# Side-chain requirements for a nanobody against a bacterial UBA domain-containing protein

A phenylalanine closes the target chain, placing an aromatic ring at the C-terminus of a sequence rich in aliphatic and charged residues. The target is a UBA domain-containing protein from Actinomycetota, possibly one domain of it, and the binder is a 115-residue nanobody.

Target sequence: MTTRTPIAPSRAERERDGVTSWRVERLLAAGYDAEAALVLALDRDVDLHRAISLLERGCPPDTALQILF

Starting nanobody: EVQLVESGGGLVQAGESLRLSCAASGSTSNILSMGWYRQPPGKQREGVAAITRGDVTNYAESVKGRFAISKANAKNTVYLQMNSLRPEDTAVYYCKVLKRRSQYWGQGTQVTVSS

Modelled complex:
Amino acid sequence: MTTRTPIAPSRAERERDGVTSWRVERLLAAGYDAEAALVLALDRDVDLHRAISLLERGCPPDTALQILF
Amino acid sequence: EVQLVESGGGLVQAGESLRLSCAASGSTSNILSMGWYRQPPGKQREGVAAITRGDVTNYAESVKGRFAISKANAKNTVYLQMNSLRPEDTAVYYCKVLKRRSQYWGQGTQVTVSS
């Protein structure tokens, strides 16, 4: 209840939030857990394709996080 | 080094609520996210919820709409409000702090939901 509710986001903010949500969904589908998917999706320096490719090749998710961060 | 202390676990009946807390102390600068994980009996540990320092949240599908993660910035404390609890939510719940190149885990708190 103490979380601040900001003024409604602008169109540009909603579009960025939508892209972040799509990135989260892709990372979850690849096998990242909720926290990893969120942190990776929000880091604009992380290439989504590279992150997914690591898990597809059998890299453990914790190791993939070390490589990507 | 970050030290994590969980609290708030216990035994409840299905449909009831619990609120877990996790207080972080030590080197708490540069925390990227705090999260909750759980390990059900006989199963591997699974992610439940996470919140970033920018207050962006994410949840496992099985708990969406029932659980809410929040934090108190001044206390370096994260909370998990667990509503409409089910027997399958029975698990040891762990708090985790994520920094670049490191992660820290709490000792875990038992949550048992009877039918």

All structures and binding effects described here are computed rather than measured. Each mutant is compared with the parent sequence, meaning the best design up to that point. Residues are numbered sequentially along each chain, without an antibody numbering scheme.

## 1. S33Y and K96Y

Tyrosines replace the binder's Ser33 in CDR1 and Lys96 in CDR3. Neither original residue has assignable contacts, because the starting nanobody cannot be placed reliably on the target. Predicted affinity after the two substitutions is reduced. The mutant's placement is also uncertain, so contacts cannot explain the loss, and both are discarded.

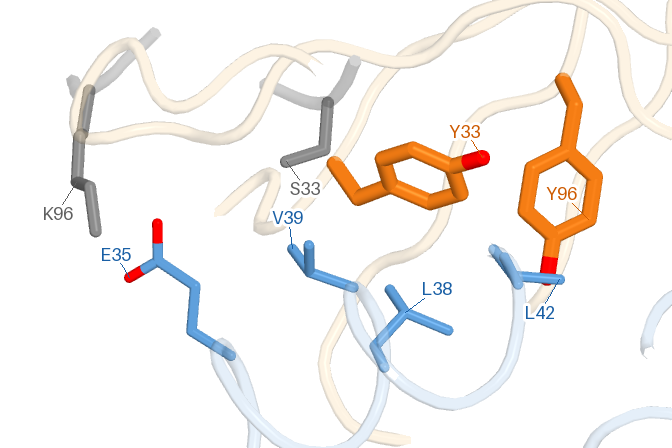
S33Y and K96Y near target Glu35, Leu38, Val39 and Leu42, with old side chains in gray, new ones in orange and target residues in blue. These views use one predicted model apiece and draw its polar contacts as dashes; the description keeps to bonds found in a majority of the models.

## 2. A50N and T57Y

This mutant alters Ala50 and Thr57 in the binder's CDR2, again with no defined starting contacts. The pair is computed to be roughly affinity-neutral. Asn50 rests against target Glu35, while Tyr57 finds no lasting partner. The parent sequence is retained.

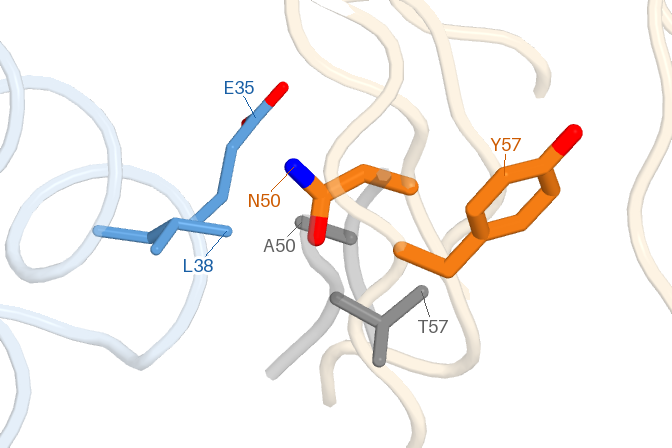
A50N and T57Y with target Glu35 and Leu38.

## 3. L32D

An aspartate replaces Leu32, a CDR1 residue whose contacts are likewise undefined. With L32D, the binder is predicted to hold the target more firmly. The complex now has a credible arrangement, with Asp32 against target Phe69. A carboxylate is not an obvious partner for a phenyl ring, so the benefit may lie in how the loop settles. L32D enters the parent sequence.

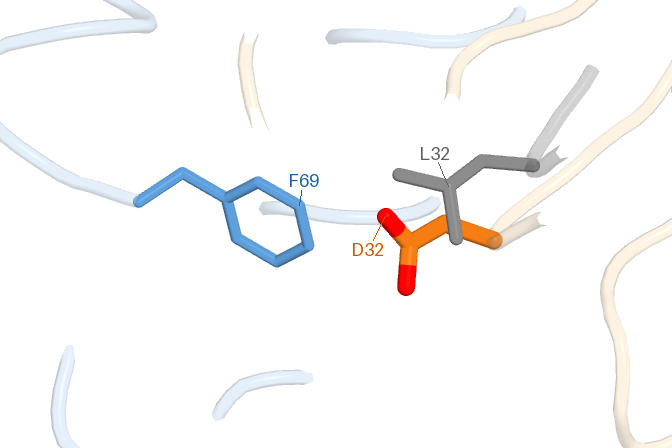
L32D beside target Phe69.

## 4. D55Y and T57L

In CDR2, Asp55 has no stable contact and Thr57 only grazes target Leu38. Modelled affinity after D55Y and T57L is greatly reduced. The mutant has no reliable binding mode and is dropped. The loop may tolerate extra hydrophobic bulk poorly, although the two effects cannot be separated.

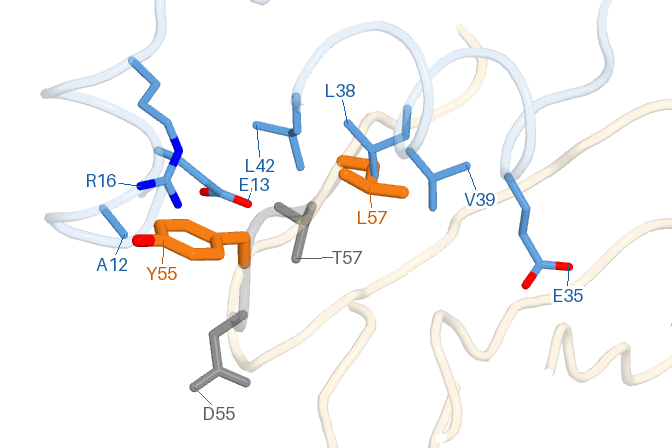
D55Y and T57L superimposed on the parent's pose, with target residues including Glu35, Leu38, Val39 and Leu42.

## 5. R100Y

Arg100 in CDR3, in marginal contact with target Phe69, becomes tyrosine. The prediction classes R100Y as strongly affinity-reducing. No dependable orientation remains, perhaps because a positive charge suits this acidic site better than an aromatic ring does. Arginine stays.

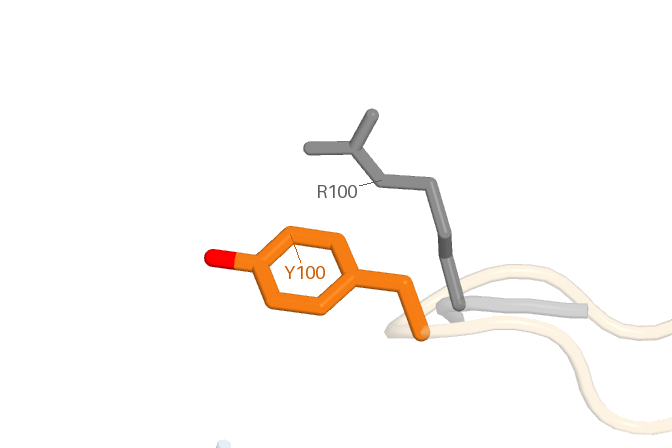
R100Y, with no target residue near enough to be drawn.

## 6. Q103S

Binder Gln103, in CDR3, hydrogen-bonds to target Asp62. With Q103S, the binder is expected to hold the target less firmly. Its placement becomes uncertain, and serine is plausibly too short to reach the same partner. The substitution is not kept.

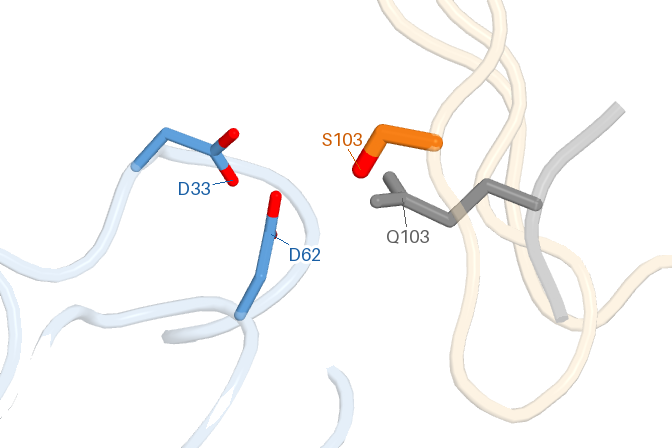
Q103S with target Asp33 and Asp62.

## 7. T57Y and K96F

Binder Thr57 brushes target Leu38, whereas binder Lys96 lies against target Glu35 and forms salt bridges with it and with Asp33. Computed affinity after T57Y and K96F falls sharply. The mutant cannot be positioned with confidence and is set aside. Removing a cation from beside two carboxylates is a likely cause, but Tyr57 may contribute.

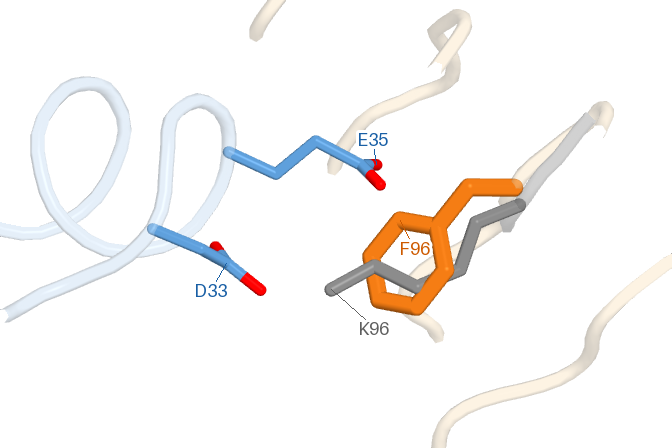
K96F superimposed on the parent's pose, with target Asp33 and Glu35.

## 8. N58L

Leucine replaces Asn58, a CDR2 residue that sits against target Leu38. N58L is predicted to be affinity-reducing. Although pairing two leucines looks reasonable, no well-defined complex results, which suggests that the amide's polarity or shape matters here. Asparagine is retained.

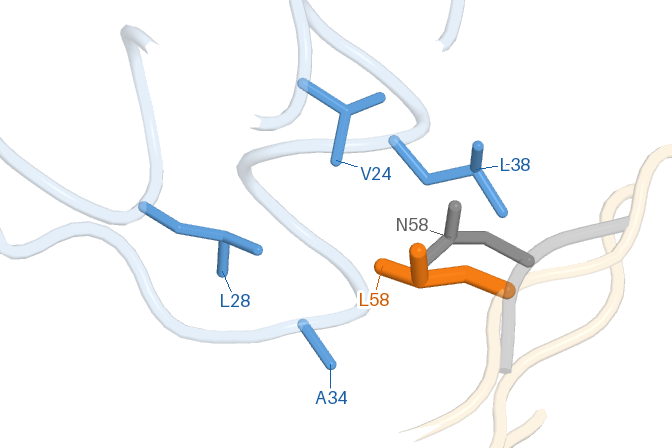
N58L with target Val24, Leu28, Ala34 and Leu38.

## 9. M34F and R101K

Met34 in CDR1 makes a backbone hydrogen bond to target Glu35. Arg101 in CDR3 leans on target Gln66 and hydrogen-bonds to the backbones of Gln66 and Phe69. With M34F and R101K, the modelled binder holds the target more firmly.

The new residues make little contact: Phe34 skims target Glu35, and Lys101 skims Phe69. Elsewhere, binder Val56 now meets target Leu38, and binder Asn58 settles against target Ala34 and hydrogen-bonds to its backbone. In exchange, the binder loses the bond from Tyr37 to the Glu35 backbone, the contact of Ala50 with Ala34 and the salt bridge from Lys96 to Asp33. The gain may reflect this redistribution, and neither substitution can be credited alone. Both are carried forward.

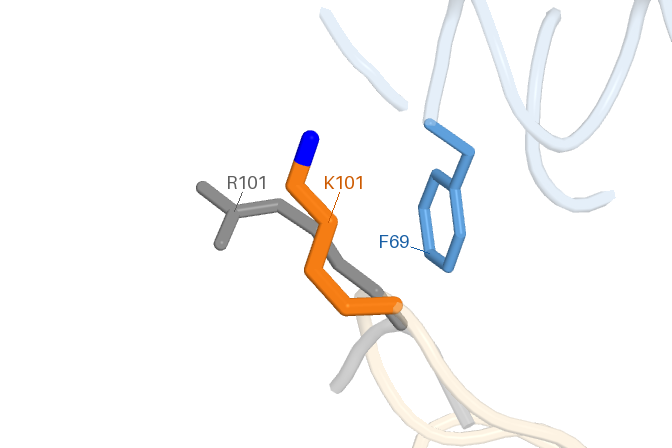
R101K near target Phe69, with the previous binder superimposed on the new pose.

## 10. L98F

Leu98 in CDR3 nestles among target Glu35, Val39, Leu65 and Phe69. Predicted affinity after L98F is much lower. The ring keeps the hydrophobic partners but not Glu35, and binder Lys101 gains packing and a hydrogen bond at target Phe69. However, binder Asp32 and Lys96 no longer pack against Phe69 and Glu35, respectively, and the parent's salt bridge from Arg100 to target Asp43 disappears. The larger side chain probably displaces its neighbors, and leucine stays.

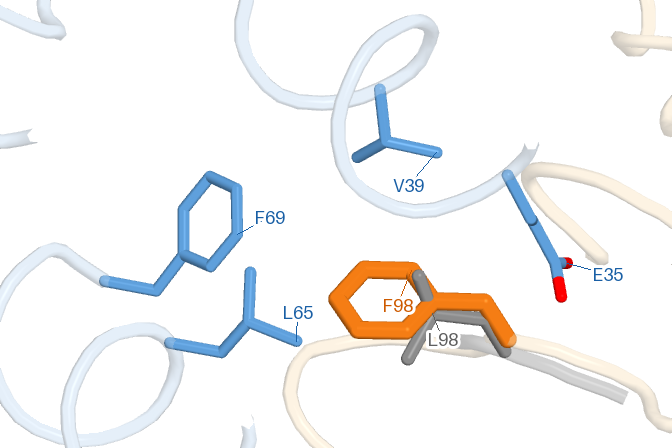
L98F among target Glu35, Val39, Leu65 and Phe69.

## 11. V56T and Q103N

Binder Val56 rests on target Leu38, while binder Gln103 now only brushes target Gln66. Together, V56T and Q103N are computed to be strongly affinity-reducing. These modest changes, a hydroxyl for a methyl and a shortened amide, leave no reliable binding mode. Either could be responsible, and neither is kept.

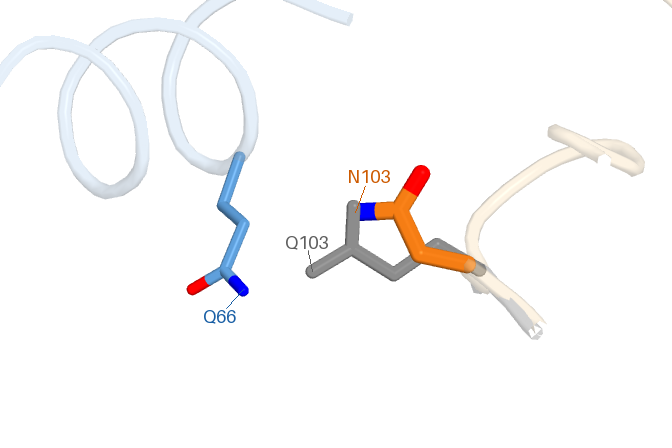
Q103N superimposed on the parent's pose, with target Gln66.

## 12. G35V

The binder's Gly35, in CDR1, lies just within reach of the target's Glu35. With G35V, the binder is predicted to hold the target far less firmly. Its orientation is no longer defined. A branched side chain may crowd the glutamate or disturb the nanobody's own packing, and glycine is retained.

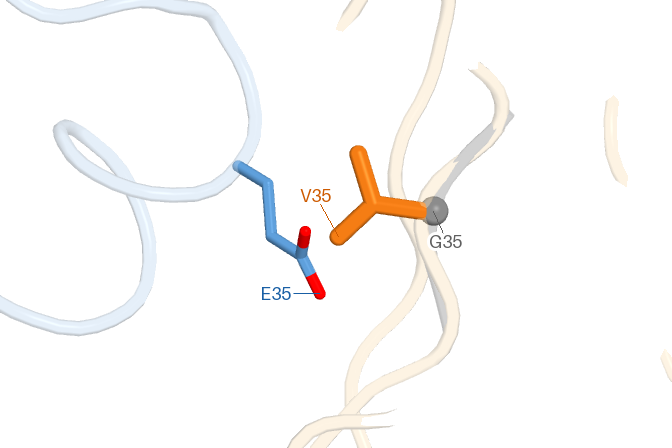
G35V superimposed on the parent's pose, with target Glu35.

## 13. D32I and F34R

In CDR1, Asp32 lies against target Phe69 and Phe34 grazes target Glu35. Modelled affinity after D32I and F34R is essentially unchanged. Ile32 reaches target Val39 as well as Phe69, while Arg34 scarcely engages Glu35 despite its complementary charge. Both positions may be permissive, or the effects may cancel. The parent sequence stands.

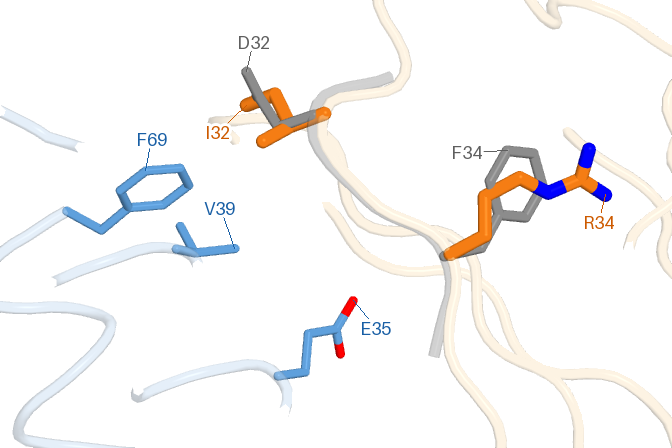
D32I and F34R with target Glu35, Val39 and Phe69.

## 14. R100F

In the current parent sequence, Arg100 forms a salt bridge with target Asp43, lies against Phe69 and hydrogen-bonds to that residue's backbone. The prediction marks R100F as strongly affinity-reducing. As with tyrosine, no credible arrangement survives. Phenylalanine can supply neither polar interaction, which probably explains the loss, and it is rejected.

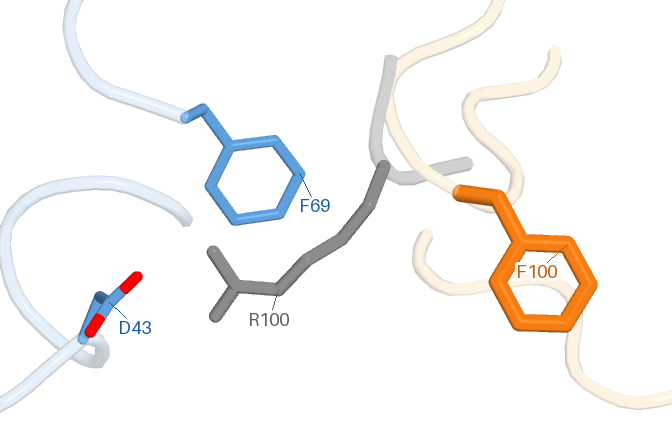
R100F superimposed on the parent's pose, with target Asp43 and Phe69.

## 15. V56E

Glutamate replaces Val56, which contacts target Leu38 from CDR2. With V56E, the binder is expected to hold the target more firmly. Glu56 touches both Leu38 and Leu42 and forms no salt bridge with the target. Its longer side chain may lay its methylene groups across the leucines while leaving the carboxylate solvated. V56E joins the parent sequence.

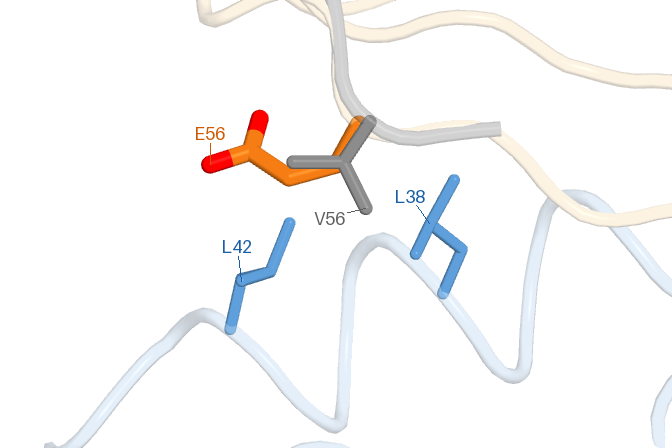
V56E with target Leu38 and Leu42.

## 16. S102R

Ser102 in CDR3 has no persistent contact with the target. Computed affinity after S102R is reduced. The arginine finds no partner either, while binder Leu98 loses contact with target Glu35 and binder Arg100 loses its salt bridge to Asp43. Another cation in an already basic loop may alter its conformation. Serine stays.

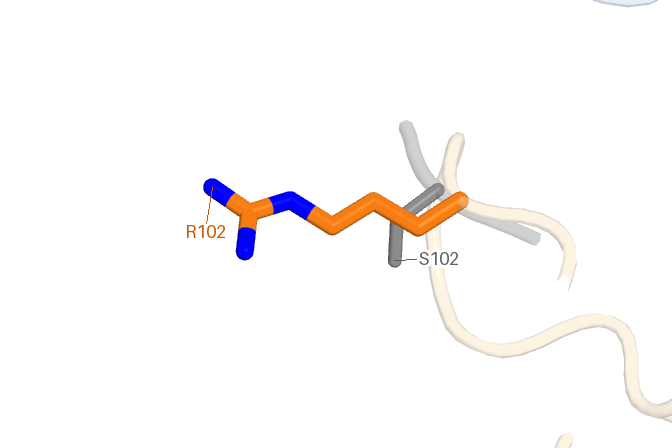
S102R, with no target residue close enough to appear.

## 17. N58L in a later parent sequence

Binder Asn58 now contacts target Ala34 and Leu38 and hydrogen-bonds to the Ala34 backbone. Here N58L is predicted to be strongly affinity-reducing. Leu58 touches target Val24, Ala34 and Leu38, but the hydrogen bond is gone and the binder shifts.

Binder Tyr37, Ala50 and Lys96 recover the contacts surrendered in mutant 9, while Asp32, Glu56 and Leu98 part from target Phe69, Leu38 and Leu65, respectively. Leucine is thus disfavored in both backgrounds, suggesting that the amide helps to position CDR2. The substitution is discarded.

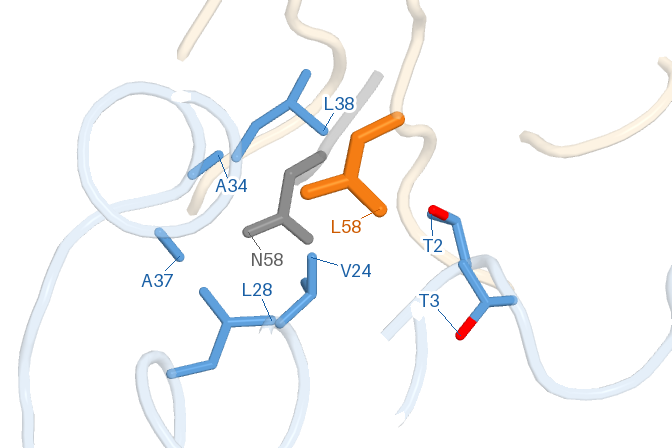
N58L with target residues including Val24, Leu28, Ala34 and Leu38.

## The resulting design and the preferences of the target

The best design overall is mutant 15, which carries L32D, M34F, V56E and R101K. Its predicted binding is far better than that of the starting nanobody, and its interface is modelled with moderate confidence.

Final sequence: EVQLVESGGGLVQAGESLRLSCAASGSTSNIDSFGWYRQPPGKQREGVAAITRGDETNYAESVKGRFAISKANAKNTVYLQMNSLRPEDTAVYYCKVLKRKSQYWGQGTQVTVSS

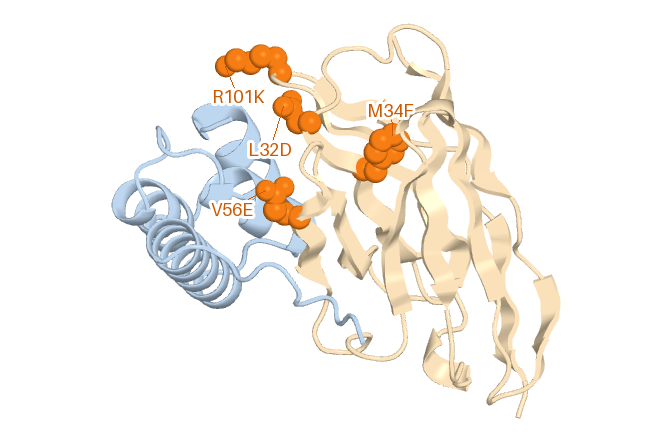
The final complex, with the target in pale blue, the binder in pale orange and side chains that differ from the start as orange spheres.

The predictions favor a binder that meets the target's carboxylates with cations and hydrogen-bond donors. Target Glu35 receives a salt bridge from Lys96, hydrogen bonds from Ser33 and framework Tyr37, and packing from Ala50. Tyr37 also bonds to target Asp33, while Arg100 pairs with target Asp43 and rests on Phe69.

On the target's hydrophobic surface, fit appears to matter more than added hydrophobicity. Leucine at binder position 98 suits the patch formed by Val39, Leu65 and Phe69. Binder Thr52 and Glu56 cover target Leu38 and Leu42, and Asn58 supplies an amide for the Ala34 backbone. Beside Phe69, binder position 32 favors aspartate over the original leucine, although isoleucine is tolerated together with F34R.

The predictions argue against aromatic residues at binder positions 98 and 100, valine in place of Gly35, leucine at 58 and arginine at 102. They also favor keeping Gln103 over serine, and keeping Lys96, although that lysine is replaced only in paired substitutions.